# Nanobody mutations against a Post-SET domain-containing protein

The target is a Post-SET domain-containing protein from saccharomyceta.

Target sequence: MAPIAVQEATPTPCTTTTTPQPTHPGLIQVNRSPKAFGSSASSLVSLPAGAVFAKITTATPSKKAYTSVQTGRDSHIELNSDLVFCNHSCDPSLNFDMDKMEVRVVDDRPLKVGDALTFFYPSSEWEMDQAFNCNCGSTKCKGWISGAKTMGREELEGYWLNPHIEEMLRERDGQL

Starting nanobody, the first reference (both chains are numbered sequentially): EVQLVESGGGLVQAGGSLRLSCVASGITISNNYMAWYRQPPGNERDWVATIFDDRIRYADSVKGRFTVSRDNAKNTLYLQMNSLEPEDTATYYCWDVDSDIWGQGTLVTVSS

All structures and binding effects described here are computed predictions, not measurements.

## T50->N

T50, in the nanobody's CDR2, hydrogen-bonds to the backbone of target T150. Once T50->N is introduced, the predicted interaction weakens sharply, and we keep the reference. The model cannot place this design with confidence. Asparagine can also donate a hydrogen bond, but its different reach and shape probably suit this backbone partner poorly.

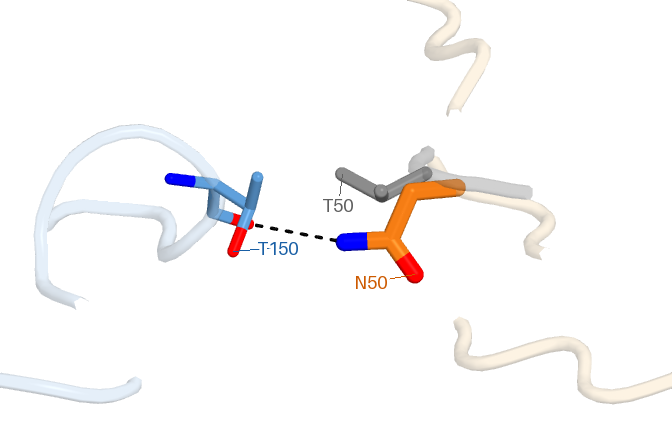
T50->N beside target T150, with the old side chain gray, the new one orange and the target blue. Each close-up shows one of several predicted models, with close polar atoms joined by dashes; a bond that most other predictions lack is treated as absent in the text.

## A59->S

A59 in CDR2 only grazes target E154. After A59->S, the predicted affinity is higher, and this design becomes the reference. Serine hydrogen-bonds to E154. The likely benefit is a donor placed beside the carboxylate with very little added bulk.

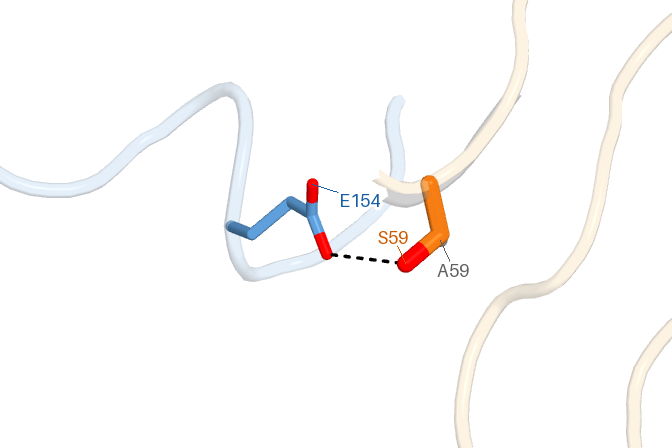
A59->S beside target E154.

## Y33->Q and F52->K

Y33 in CDR1 hydrogen-bonds to target W144 and S146 and packs against both, as well as T150. F52 in CDR2 rests on W144. We can class the pair as affinity-enhancing in the prediction, and both mutations carry forward.

Q33 retains the S146 bond and the T150 packing, K52 lies against W144, and the nanobody's T50 regains its bond to the T150 backbone. Slimmer side chains may let the loops settle better, but this design cannot tell us which mutation matters.

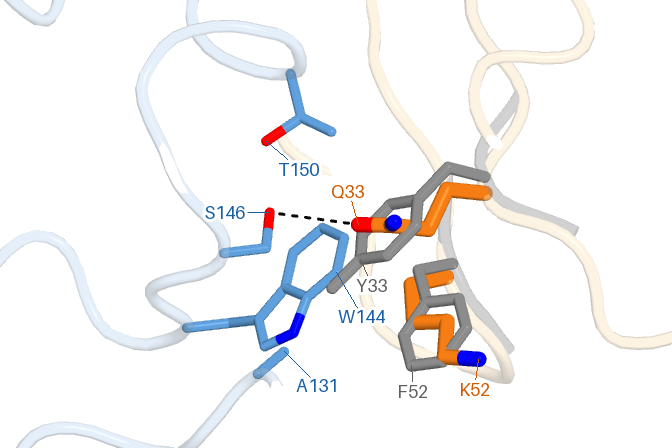
Y33->Q and F52->K with target A131, W144, S146 and T150.

## K52->F

This mutation restores the original phenylalanine in place of K52, which packs against target W144. From what the model says, K52->F likely has little effect on binding, so K52 stays. The ring contacts both W144 and A131 of the target without evident benefit. Since either residue serves here, the preceding gain probably comes from Y33->Q.

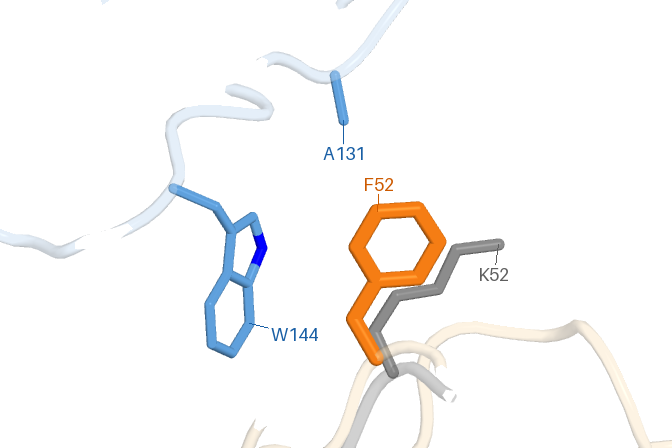
K52->F with target A131 and W144.

## R55->L and S59->T

In CDR2, R55 lies against target W144, while S59 hydrogen-bonds to target E154. The predicted outcome is a large loss of affinity, and neither mutation is kept. No reliable binding mode emerges. Leucine removes a positive charge beside the indole, and threonine's extra methyl could crowd the E154 contact. Either or both could be responsible.

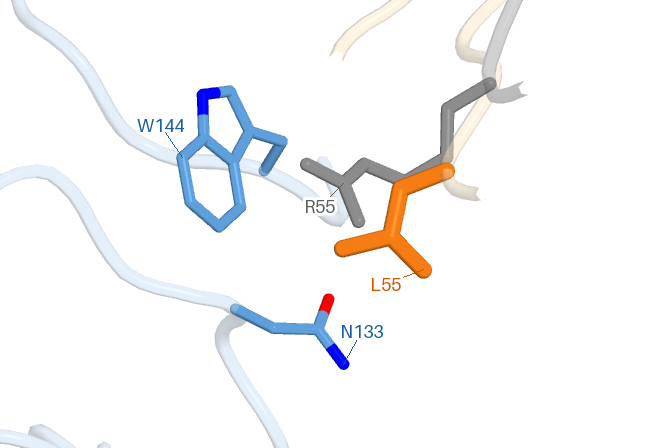
R55->L with target N133 and W144.

## R55->K

Here only R55, the neighbor of target W144, changes. With lysine introduced, the modelled interaction strengthens, giving us a new reference. K55 still packs against W144, and the nanobody's T50 now does too. Lysine keeps the charge and long aliphatic stem, and its smaller tip may let CDR2 close more snugly around the tryptophan.

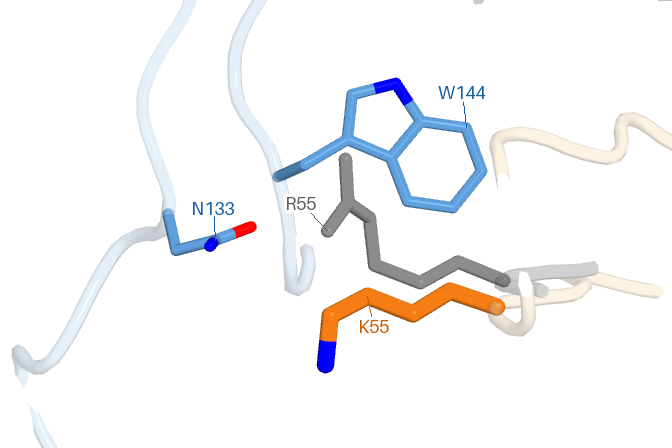
R55->K with target N133 and W144.

## R57->N

R57 in CDR2 forms a salt bridge with target E155, hydrogen-bonds to the T150 backbone and packs against W144 and E155. After R57->N, the computed affinity is much lower, so arginine stays. The model finds no convincing placement for this design. Asparagine is neutral and probably far too short to span those partners.

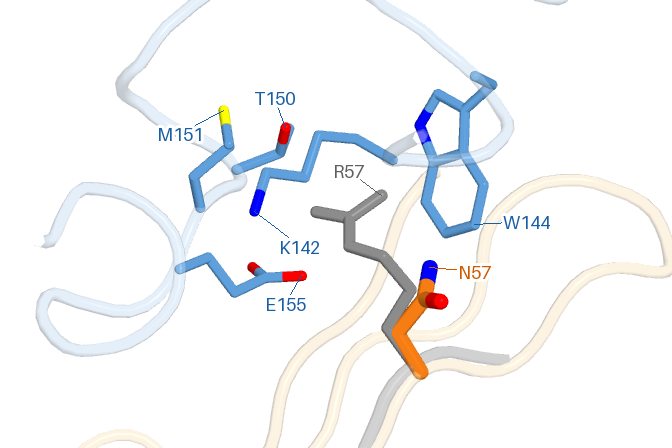
R57->N overlaid on the earlier pose, with target K142, W144, T150, M151 and E155.

## W95->G

W95 in CDR3 packs against target K149 and R172. The prediction marks W95->G as strongly affinity-reducing, and we retain the tryptophan. The complex no longer has a dependable pose. An indole offers a broad face to long, positively charged side chains, whereas glycine presumably leaves a gap and may loosen the base of the loop.

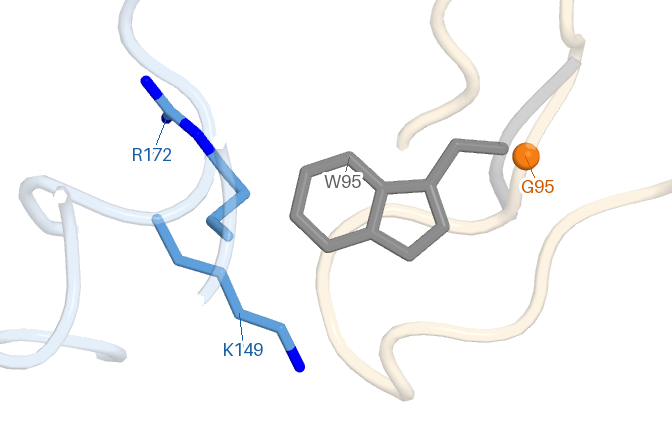
W95->G overlaid on the earlier pose, with target K149 and R172.

## D100->Y

D100, also in CDR3, sits against target K149. According to the model, D100->Y likely diminishes binding greatly, and the reference stands. This design cannot be positioned with any certainty. Although the aspartate makes no identified salt bridge, its negative charge may complement the lysine, and tyrosine removes that charge while adding considerable bulk.

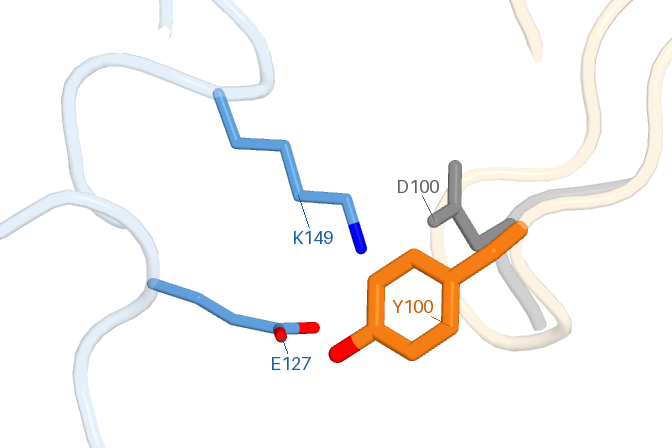
D100->Y overlaid on the earlier pose, with target E127 and K149.

## I56->K

I56 in CDR2 makes only glancing contact with target W144. For I56->K we get a predicted loss of affinity, so isoleucine remains.

K56 finds no consistent partner. Elsewhere on the nanobody, Q33 loses the hydrogen bonds it makes to target W144 and S146 in the reference, and T50 comes off W144. The effect looks indirect: the β-branched isoleucine may help hold the loop in shape.

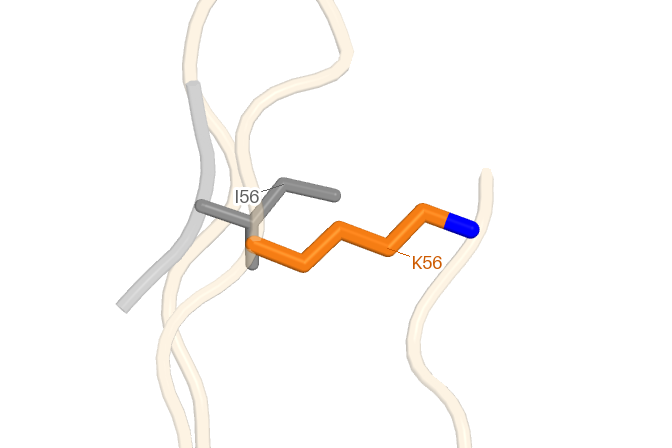
I56->K, with no target residue near enough to be drawn.

## K52->N and D100->Y

The nanobody's K52 contacts target W144, and its D100 contacts target K149. Once both mutations are in, the predicted interaction is far weaker, and we keep neither. The binding mode is unresolved. D100->Y does the same by itself, so we learn little about asparagine at 52, except that it offers no rescue.

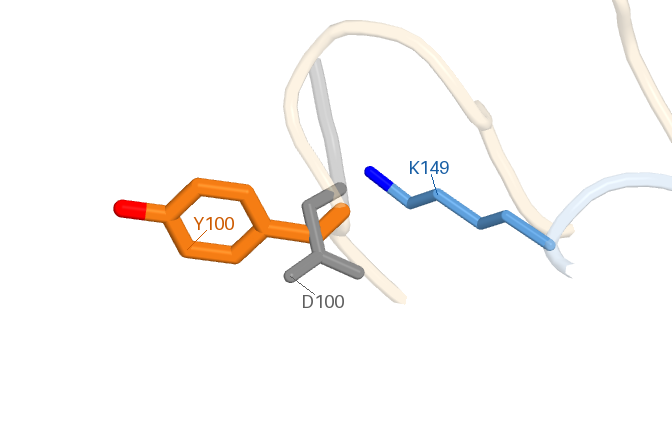
D100->Y overlaid on the earlier pose, with target K149.

## R57->K

This mutation keeps the charge of R57, which links target W144, T150 and E155. After R57->K, the expected affinity is much lower, and the reference is unchanged.

Lysine preserves the E155 salt bridge, but bonds to the backbone of target K142 instead of T150 and leaves W144. The nanobody's Q33 loses its bonds to W144 and S146, and T50 its W144 packing. Charge alone seems insufficient; arginine's flat guanidinium, with its several donors, probably lets it serve all these partners together.

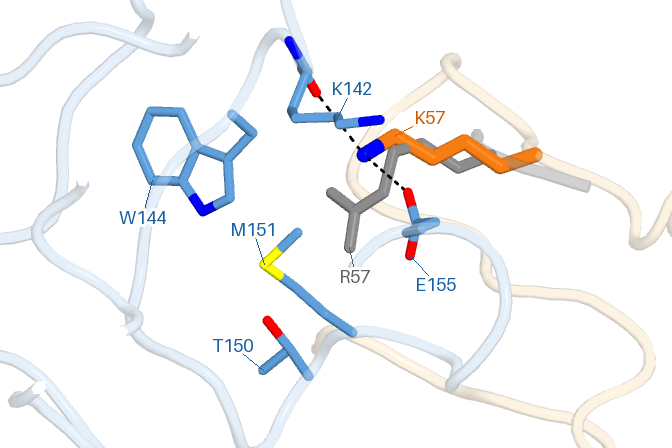
R57->K with target K142, W144, T150, M151 and E155.

## K55->H

The nanobody's K55 lies along target W144. K55->H comes out as strongly affinity-reducing in the calculation, so lysine stays. Histidine merely brushes target N133, and W144 also loses its hydrogen bond with nanobody Q33 and its packing with T50 and R57. A short, mostly neutral ring is apparently a poor substitute for a long, flexible cation here.

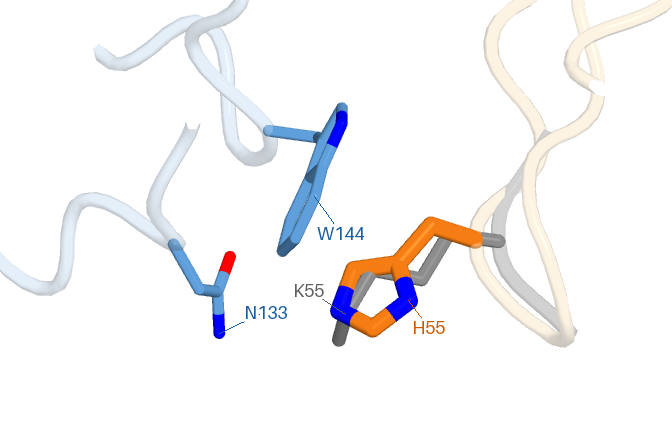
K55->H with target N133 and W144.

## K52->R

K52 of the nanobody packs against target W144. The model suggests that K52->R likely enhances binding, and we adopt it as the reference. Arginine keeps W144, reaches target A131 and hydrogen-bonds to target N133. Phenylalanine also reaches A131 without a gain, so the new hydrogen bond is the more plausible explanation.

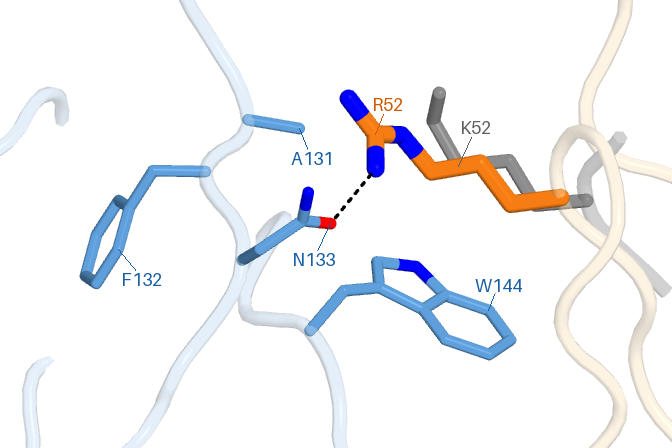
K52->R with target A131, F132, N133 and W144.

## I51->F and R52->H

In CDR2, I51 is at the very edge of contact with target W144, while R52 engages A131, N133 and W144. The predicted result is a large loss of affinity, and both mutations are dropped.

F51 has no persistent target contact, H52 retains only W144, and the nanobody's T50, K55 and R57 all come off that tryptophan. Histidine may lack the reach, or the larger phenylalanine may distort the loop; we cannot separate the two.

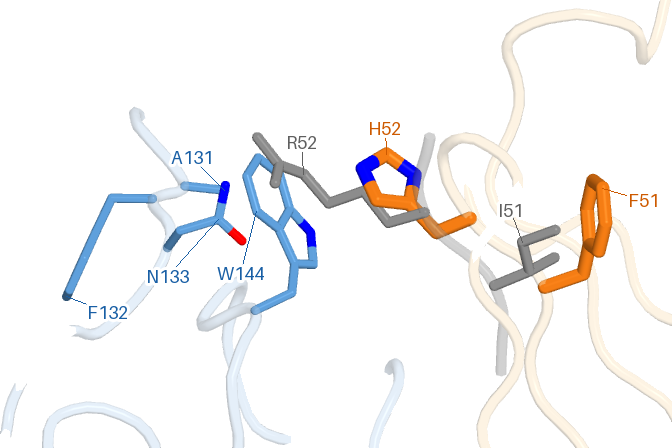
I51->F and R52->H with target A131, F132, N133 and W144.

## R52->S and S59->R

The nanobody's R52 packs against target A131 and W144 and bonds to N133, while its S59 bonds to target E154. With these mutations introduced, the computed interaction weakens markedly, and the reference holds.

S52 touches only W144. R59 scarcely meets E154, despite their opposite charges. Nanobody D53 moves against W144 as T50, K55 and R57 leave it. Both original hydrogen bonds are gone and CDR2 appears to shift, though neither mutation can be singled out.

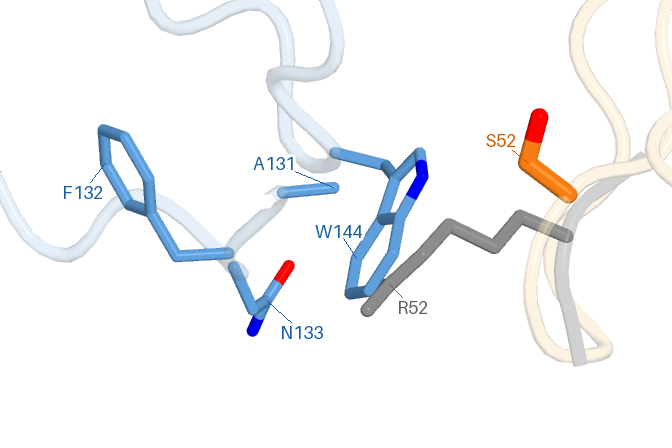
R52->S with target A131, F132, N133 and W144.

## R57->Y

In the current reference, R57 packs against target K142, W144 and E155, with its T150 backbone bond and E155 salt bridge intact. After R57->Y, the predicted affinity is far lower, so we keep arginine. The nanobody adopts a different pose, with Y57 against target D107. Tyrosine is flat but cannot form the salt bridge, and the relocation suggests that R57 helps fix the binding orientation.

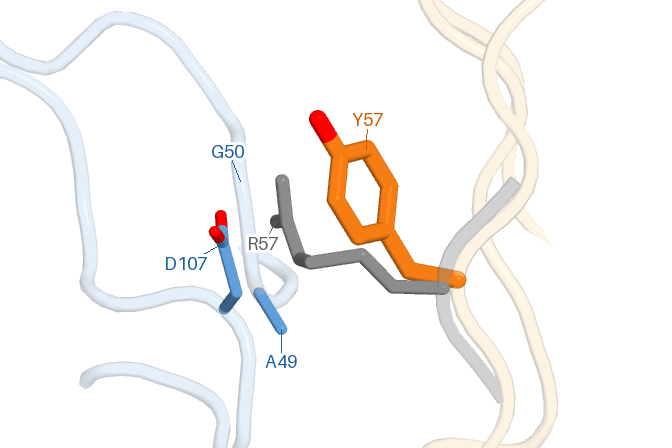
R57->Y with target A49, G50 and D107, with the earlier nanobody overlaid on this design's pose.

## V97->Q

V97 in CDR3 packs against target K149 and T150, and its backbone hydrogen-bonds to K149. The model rates V97->Q as strongly affinity-reducing, and valine stays.

Q97 keeps the backbone bond and the T150 contact but no longer packs against K149. The nanobody's framework gains contacts, E44 with target Q175 and D60 with target E154. However, its T50 loses the T150 backbone bond, and R52 loses A131 and N133. Replacing a compact hydrophobic group with a longer polar one may tilt the nanobody away from its CDR2 contacts.

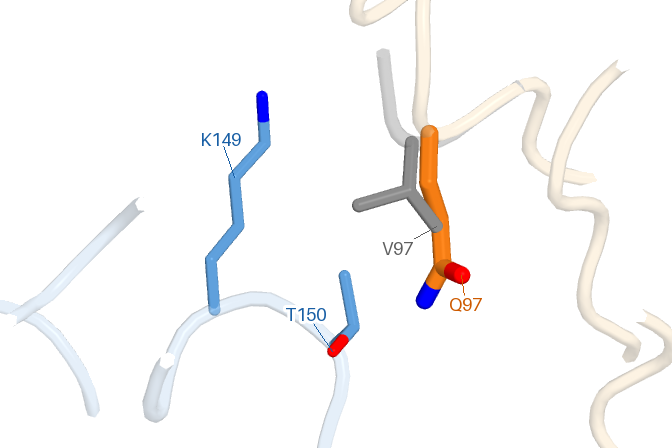
V97->Q with target K149 and T150.

## The best design and what the target wants

The best design differs from the start by Y33->Q, F52->R, R55->K and A59->S. It is predicted to bind far better, with a confidently modelled interface.

Final sequence: EVQLVESGGGLVQAGGSLRLSCVASGITISNNQMAWYRQPPGNERDWVATIRDDKIRYSDSVKGRFTVSRDNAKNTLYLQMNSLEPEDTATYYCWDVDSDIWGQGTLVTVSS

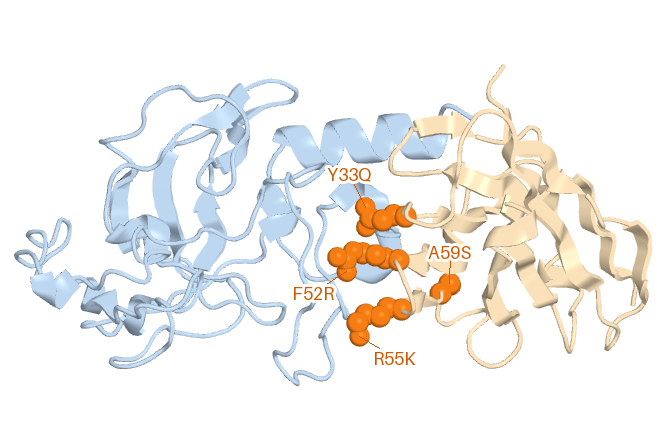
The whole final complex, target pale blue and nanobody pale orange, with side chains that differ from the start as orange spheres.

The predictions favor surrounding target W144 with long, positively charged CDR2 side chains: arginine at 52, which also reaches N133, lysine at 55, and arginine at 57, which ties in the T150 backbone and E155. They also favor well-placed neutral hydrogen bonders: glutamine at 33 for target W144 and S146, threonine at 50 for the T150 backbone, and serine at 59 for E154.

Around target K149, the preferred CDR3 residues are a broad aromatic at 95, a compact hydrophobe at 97 and an aspartate at 100. The framework contributes too, with Y37 on target R172, W47 on G152, E154 and E155, and Q39, R45 and Y93 toward the target's C-terminus, although these positions remain untested.

The modelling argues against replacing the nanobody's R57, even with lysine, and against asparagine at 50, histidine at 55, glycine at 95, glutamine at 97 or tyrosine at 100. It also favors keeping I56, which hardly touches the target but seems to support the residues that do.